# Substitutions in an antibody Fv modelled against ThiS

The target was the sulfur carrier protein ThiS from Desulfobulbales.

Target sequence: MEIYINGKPEETGPSNIHQLVDKKGLKADSLVVELNRQIIKQTQWHEVHLQDGDRLELLSFVGGG

Starting Fv, with VH and VL each numbered sequentially: VH: QVQLQQSGPRLVRPSQTLSLTCAISGDSVSTDGDIWSWIRQSPSRGLEWLGRTIYFDKWFNDYAVSVKSRITVNPDTSRNQFTLQLNSVTPEDTALYYCARFRVNEGQDYFDYWGQGTLVTVSS VL: QSALTQPASVSGSPGQSITISCTGTSSNIGSRDGVSWYQQHPDKAPKVLLYDVSERPSGVSSRFSGSKSGNTASLTISGLQAEDQADYHCSSADDHMRQVFGGGTKLTVL

All structures and outcomes below were computational predictions, not laboratory measurements.

## Round 1: VH R52->Y

VH R52->Y replaced an arginine in CDR-H2 whose contacts were unknown, because the starting design could not be placed reliably on the target. The modelled interaction was essentially unchanged, and the starting design remained the incumbent. The variant's placement was also uncertain, leaving no contacts to interpret.

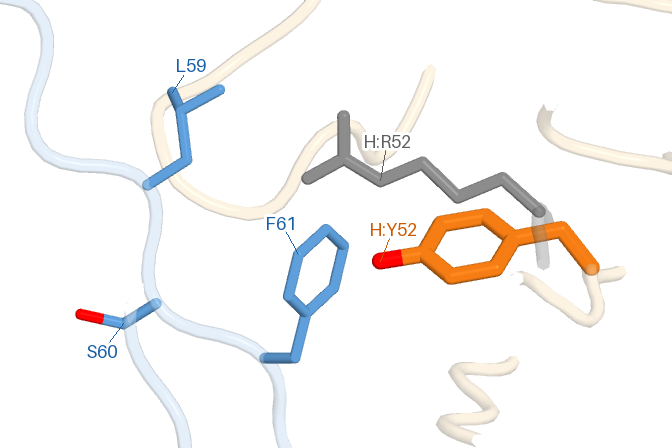
VH R52->Y near target L59, S60 and F61, with the old side chain in gray, the new one in orange and target residues in blue. Only one of the repeated predictions is pictured each time, with dashes for its possible hydrogen bonds; the text goes by what most predictions agree on, which may be fewer bonds.

## Round 2: VH V104->L and VH D109->Y

VH V104->L and VH D109->Y altered two CDR-H3 residues, neither with assignable contacts. The modelled interaction became much stronger, and this variant became the incumbent. VH L104 packed against target E34, I39 and L59, while VH Y109 hydrogen-bonded to target E34 and lay against E34 and R37. The larger side chains probably covered more surface, and removing an aspartate may have relieved repulsion from target E34, but their separate contributions were unresolved.

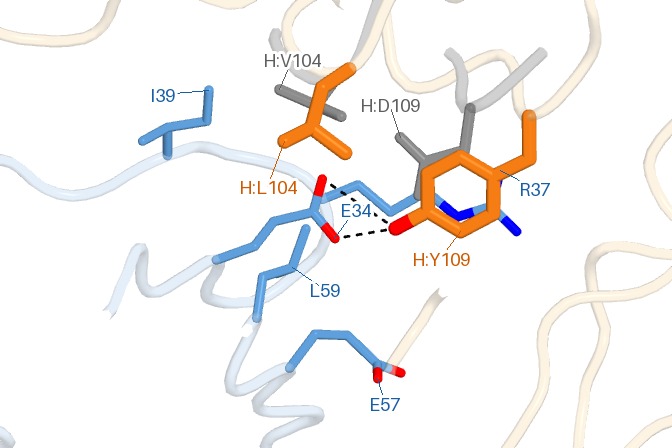
VH V104->L and VH D109->Y with target E34, R37, I39 and L59.

## Round 3: VH Y109->T and VL D33->W

VH Y109->T removed the tyrosine contacting target E34 and R37, and VL D33->W replaced a CDR-L1 aspartate that grazed target R37 and R55. The modelled interaction weakened sharply, and neither substitution was kept. The Fv no longer had a dependable placement, perhaps through loss of the tyrosine ring, crowding by the tryptophan, or both.

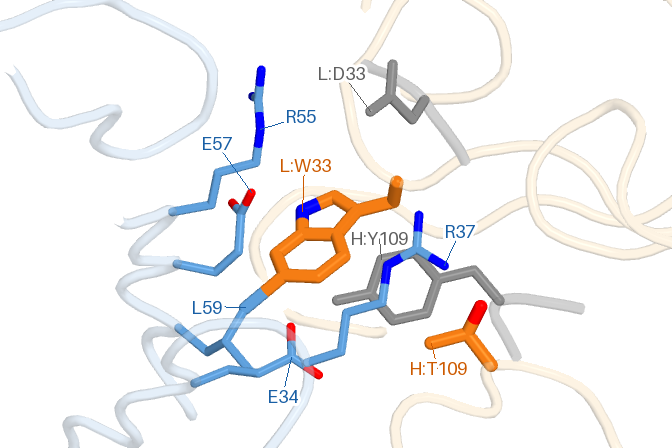
VH Y109->T and VL D33->W with target E34, R37 and R55.

## Round 4: VL S27->E

In CDR-L1, VL S27->E replaced a serine in marginal contact with target K8. The modelled interaction held steady, so the incumbent stayed. The glutamate rested against that lysine without a salt bridge, suggesting that proximity of opposite charges added little here.

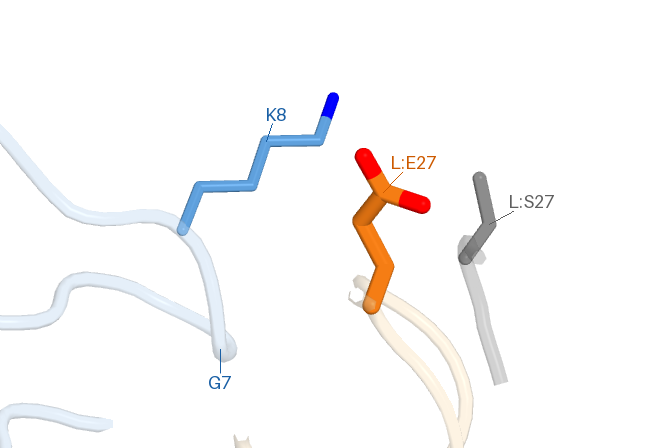
VL S27->E beside target G7 and K8.

## Round 5: VL R32->Y and VL M97->I

VL R32->Y changed a CDR-L1 arginine that lay against target N6, hydrogen-bonded to its backbone and formed a salt bridge with target E57. VL M97->I changed a CDR-L3 methionine touching target E57 and L59. Together they weakened the modelled interaction and were discarded. VL Y32 kept the target N6 contacts and added G7, while VL I97 met target N6 and L59. Neither reached target E57, a plausible source of the loss.

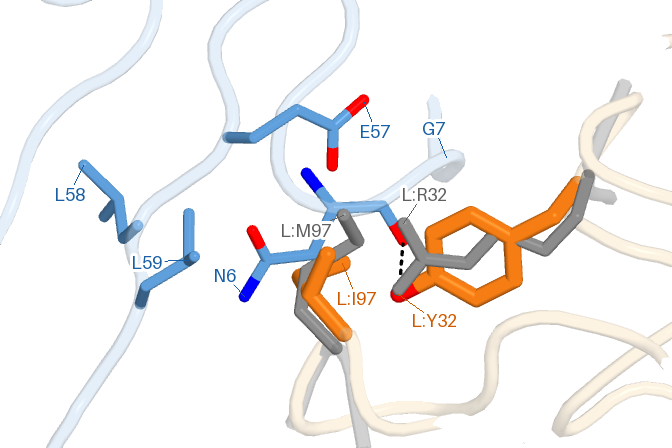
VL R32->Y and VL M97->I with target N6, G7, E57 and L59.

## Round 6: VH D57->Y and VH G107->Y

VH D57->Y replaced a CDR-H2 aspartate salt-bridged to target K41, and VH G107->Y replaced a CDR-H3 glycine whose backbone hydrogen-bonded to target R37. A much weaker modelled interaction left the incumbent in place. The variant's position was too uncertain to assign contacts. Losing the charge pair could have been responsible, as could forcing a ring into a loop position suited to glycine.

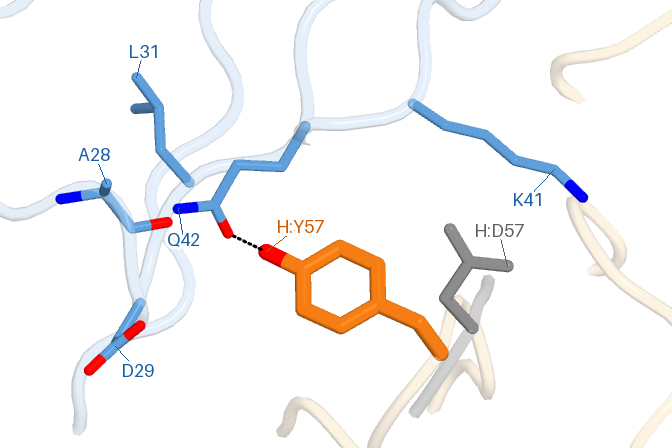
VH D57->Y near target D29, K41 and Q42.

## Round 7: VH G33->V and VL S31->Q

VH G33->V added a branched side chain where CDR-H1 brushed target I39, and VL S31->Q lengthened a CDR-L1 residue resting on target G7. The modelled interaction grew far weaker, and both were dropped. VH V33 packed against target I39, and VL Q31 against target K8. These contacts did not explain so large a loss.

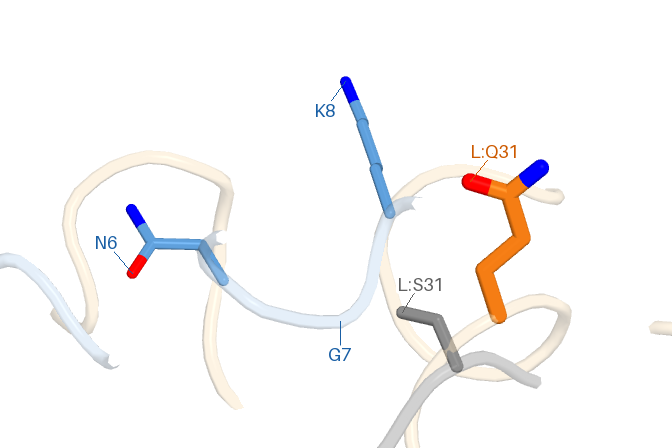
VL S31->Q beside target N6, G7 and K8.

## Round 8: VL R32->H

VL R32->H changed only the arginine that contacted target N6 and paired with target E57. The modelled interaction weakened, and the arginine was retained. Histidine preserved the packing and hydrogen bond at target N6 but lacked the salt bridge, and VH L104 lost contact with target E34. Being shorter and mostly neutral, histidine probably left target E57 without a suitable partner, as tyrosine may have done in round 5.

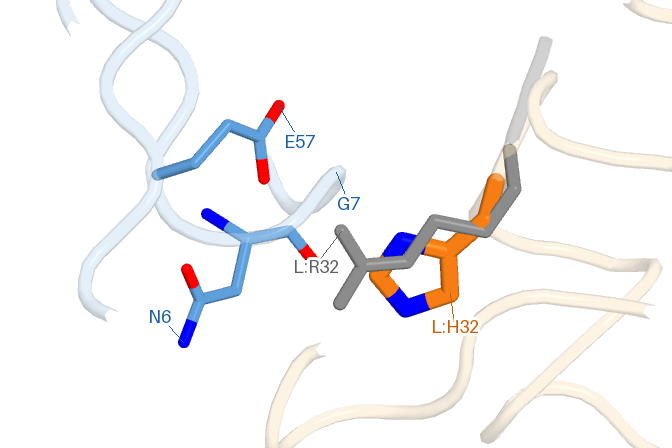
VL R32->H with target N6, G7 and E57.

## Round 9: VH R52->Y

VH R52->Y was now made in the round 2 design, where the arginine lay against target F61. The modelled interaction strengthened, giving a new incumbent.

The tyrosine also met target F61, but the Fv shifted. VH F56 and L104 gained contact with target V32, and VH D62 with target V62. Packing of VH F56 on target I40 and VH D57 on target K41 disappeared, as did a hydrogen bond from VH K58 to the target D29 backbone. An aromatic ring probably suited the phenylalanine better than a charged group did. The contrast with round 1 suggested that this benefit depended on the CDR-H3 substitutions.

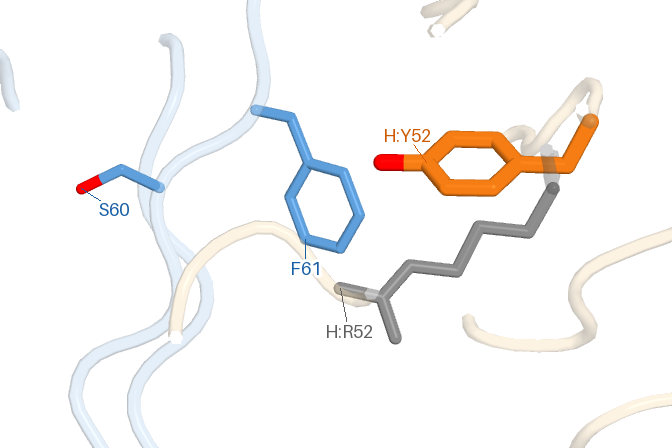
VH R52->Y beside target S60 and F61.

## Round 10: VH I54->P

VH I54->P replaced another CDR-H2 residue packed against target F61. The modelled interaction became much weaker, and the isoleucine stayed. Proline still touched target F61, and VH K58 regained its hydrogen bond, but VH F56, D62 and L104 lost contact with target K41, V62 and V32, respectively. Proline restricts the backbone and lacks an amide hydrogen, so it may have distorted the loop.

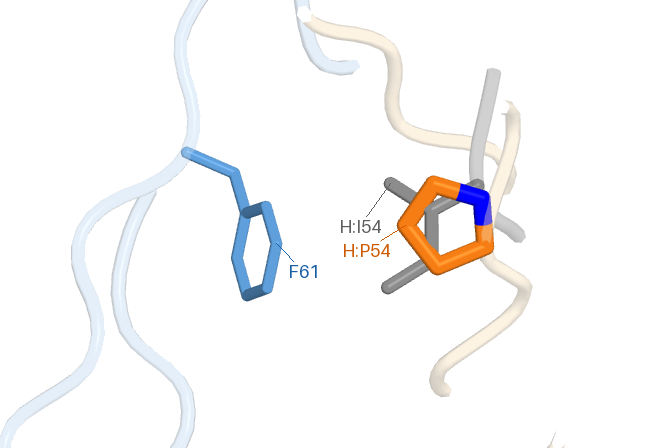
VH I54->P next to target F61.

## Round 11: VL G34->Y

VL G34->Y introduced a ring at a CDR-L1 position with no consistent target contact. The modelled interaction became stronger, and the variant took over as incumbent. The tyrosine hydrogen-bonded to target E57 and packed against E57 and L59, although VL R32 lost its salt bridge to target E57 and VH D62 left target V62. The ring probably filled vacant space while its hydroxyl supplied an alternative partner for the glutamate.

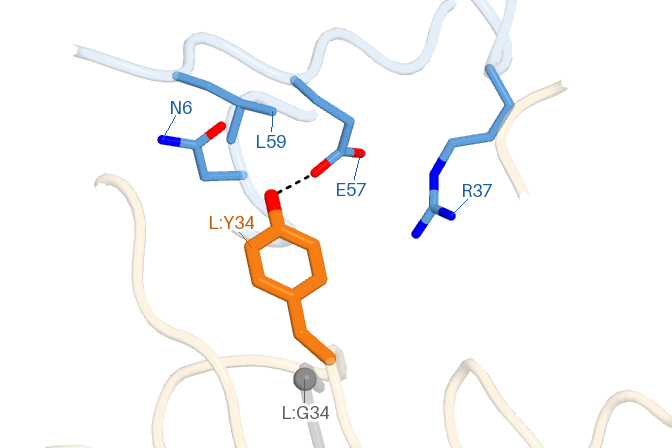
VL G34->Y with target N6, R37, E57 and L59.

## Round 12: VL Y34->R and VL D95->Q

VL Y34->R replaced the tyrosine on target E57 and L59. VL D95->Q replaced a CDR-L3 aspartate that hydrogen-bonded to target N6 and, backbone to backbone, to target S60. The pair greatly weakened the modelled interaction and was rejected. VL R34 formed salt bridges with target E34 and E57 but missed L59, while VL Q95 kept only the backbone bond. VH I35 and L104 also left target F61. The new charge pairs apparently could not offset these losses, though neither substitution could be blamed alone.

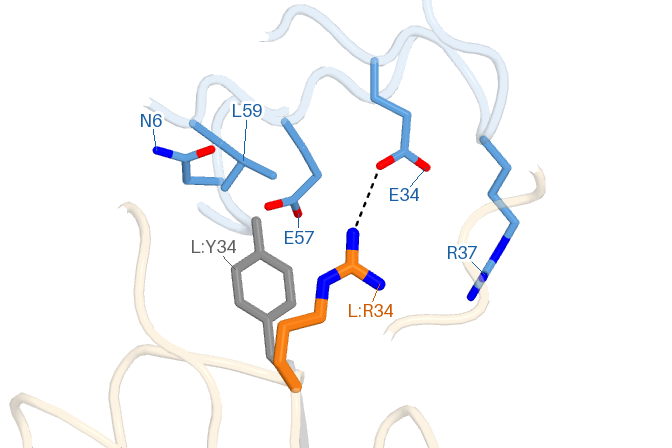
VL Y34->R with target E34, E57 and L59.

## Round 13: VL M97->I

VL M97->I was made alone, at a methionine that now touched target L59 and F61. The modelled interaction came out weaker, so the incumbent stood. Isoleucine kept both partners, but the surrounding packing changed: VH I35 and Y52 left target F61, and VH L104 left target L59. Gains elsewhere included VH F56 on target F61. Flexible, unbranched methionine probably fitted this cluster better than a beta-branched residue.

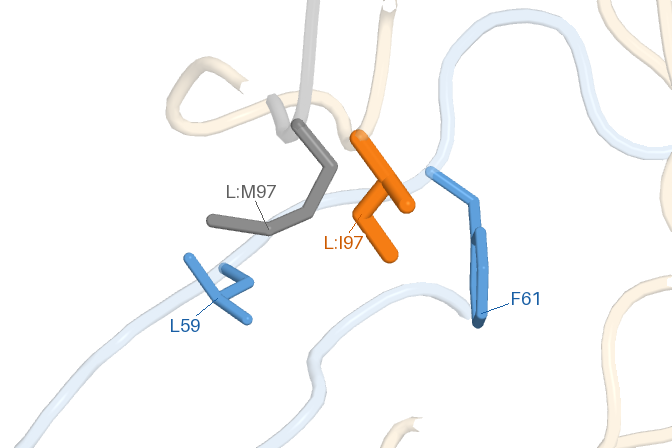
VL M97->I beside target L59 and F61.

## Round 14: VL S31->D and VL Y34->G

VL S31->D changed a serine lightly touching target N6 and K8, while VL Y34->G removed the ring on target E57 and L59. The modelled interaction lost strength, and neither was carried forward. VL D31 met target K8, whereas VL G34 only skimmed target R37. VL R32 regained its salt bridge, and VL D33 paired with target R55 but approached the like-charged target E57. The result was consistent with reversing round 11, although the new aspartate's effect was not isolated.

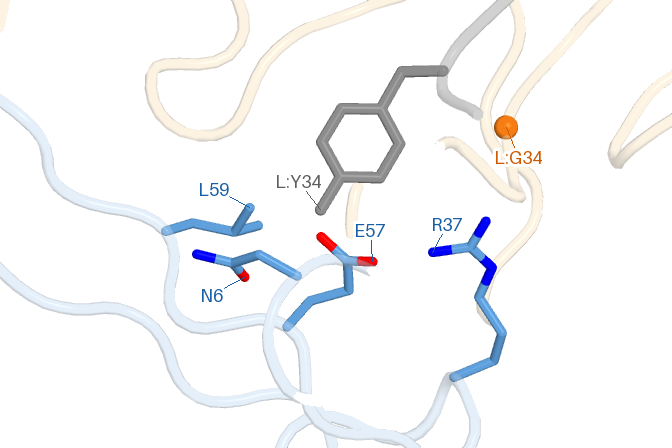
VL Y34->G with target R37, E57 and L59.

## Round 15: VH Y109->F

VH Y109->F removed the hydroxyl from a tyrosine that hydrogen-bonded to target E34 and packed against E34, R37 and L59. The modelled interaction was about as strong as before, and the incumbent kept its tyrosine. Phenylalanine still covered target E34 and L59, but the hydrogen bond was gone, as was that between VH G107 and target R37. The ring therefore seemed to matter more than the hydroxyl.

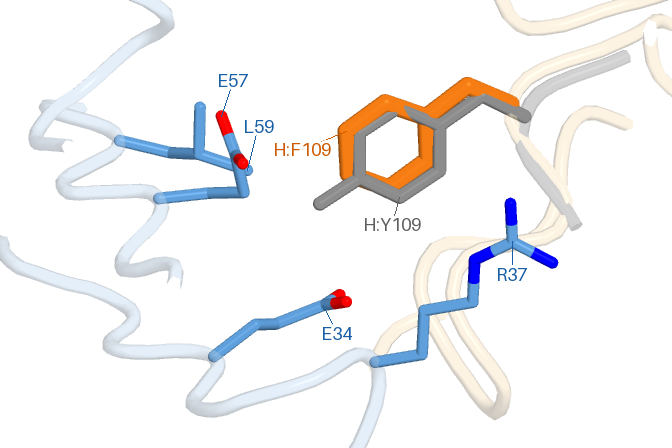
VH Y109->F with target E34, R37 and L59.

## Round 16: VL P57->A

VL P57->A altered a CDR-L2 proline lacking any persistent target contact. No appreciable change in the modelled interaction followed, and the substitution was not adopted. Alanine likewise stayed off the target, which probably explained the tolerance, although VH L104 lost contact with target V32.

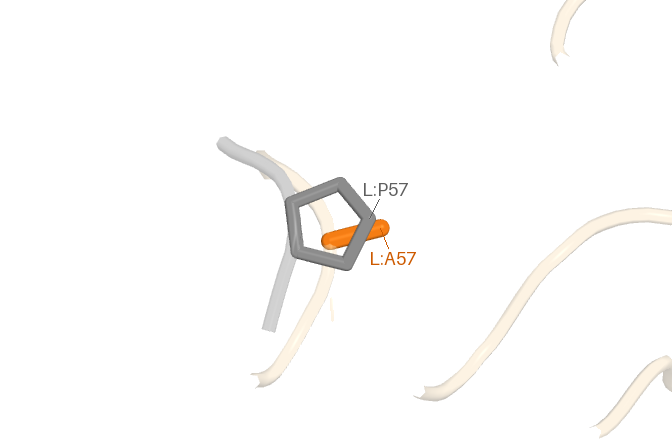
VL P57->A, with no target residue close enough to be drawn.

## Round 17: VH F56->T and VH Y109->S

VH F56->T replaced a CDR-H2 ring lying across target V32, I39 and K41, and VH Y109->S replaced the ring on target E34, R37 and L59. The modelled interaction was far weaker, and the incumbent remained. VH T56 retained only target V32, and VH S109 scarcely reached target R37. VH N105 gained contacts with target I39, but VH I35 and L104 left target F61. Lost aromatic packing was the likely cause, with each ring's share unknown.

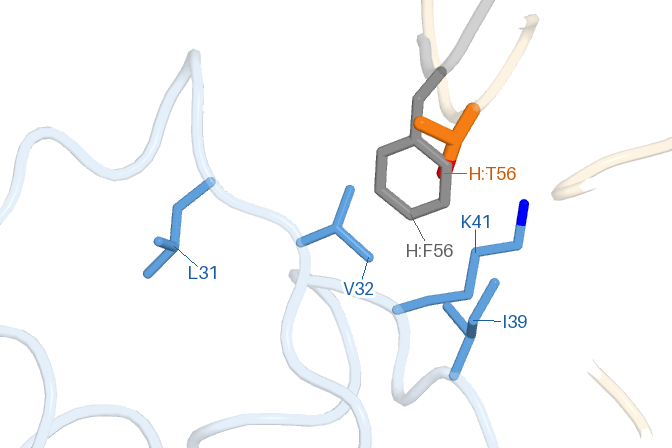
VH F56->T with target V32, I39 and K41.

## The resulting design and the target's preferences

The best design overall was the round 11 variant, carrying VH R52->Y, VH V104->L, VH D109->Y and VL G34->Y. Its modelled interaction was much stronger than that of the starting design, and its interface was predicted with confidence.

Final sequence: VH: QVQLQQSGPRLVRPSQTLSLTCAISGDSVSTDGDIWSWIRQSPSRGLEWLGYTIYFDKWFNDYAVSVKSRITVNPDTSRNQFTLQLNSVTPEDTALYYCARFRLNEGQYYFDYWGQGTLVTVSS VL: QSALTQPASVSGSPGQSITISCTGTSSNIGSRDYVSWYQQHPDKAPKVLLYDVSERPSGVSSRFSGSKSGNTASLTISGLQAEDQADYHCSSADDHMRQVFGGGTKLTVL

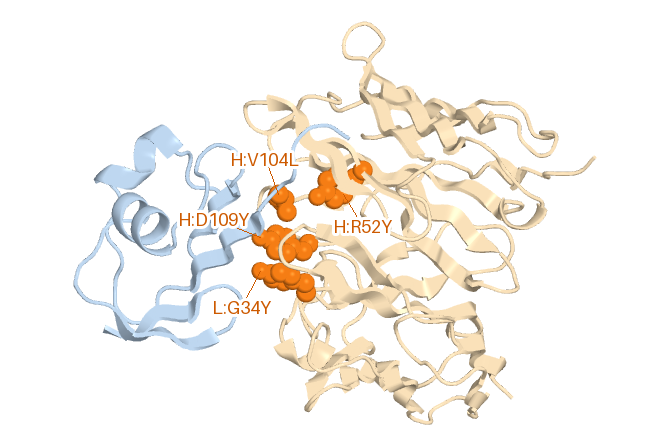
The whole final complex, with the target in pale blue, the Fv in pale orange and the side chains that differ from the start as orange spheres.

The predictions favored aromatic and aliphatic cover over target V32, I39, L59 and F61. VH I35, Y52, I54, F60 and L104 gathered with VL M97 around target F61, while VH F56 spanned target V32 and I39. Where glutamates bordered this patch, the preferred designs carried neutral rings that also reached target L59: tyrosine or phenylalanine at VH 109 against target E34, and tyrosine at VL 34 against target E57.

Around this core, the favored design supplied complementary charges, with VH D32 and D57 facing target K41, VH K58 facing target D29, and VL D52 facing target R37. Hydrogen bonds linked VL D95 to target N6, VL D95 and H96 to the target S60 backbone, and the backbones of VH N61 and G107 to target V62 and R37, respectively.

The predictions disfavored proline at VH 54, isoleucine at VL 97, and histidine at VL 32 while the arginine there was paired with target E57. Evidence from paired substitutions argued more tentatively against small polar residues at VH 56 and 109, added bulk at VH 33, 57 and 107 or VL 31 and 33, and combining arginine at VL 34 with glutamine at VL 95. Overall, they favored preserving the hydrophobic packing over adding salt bridges at its expense.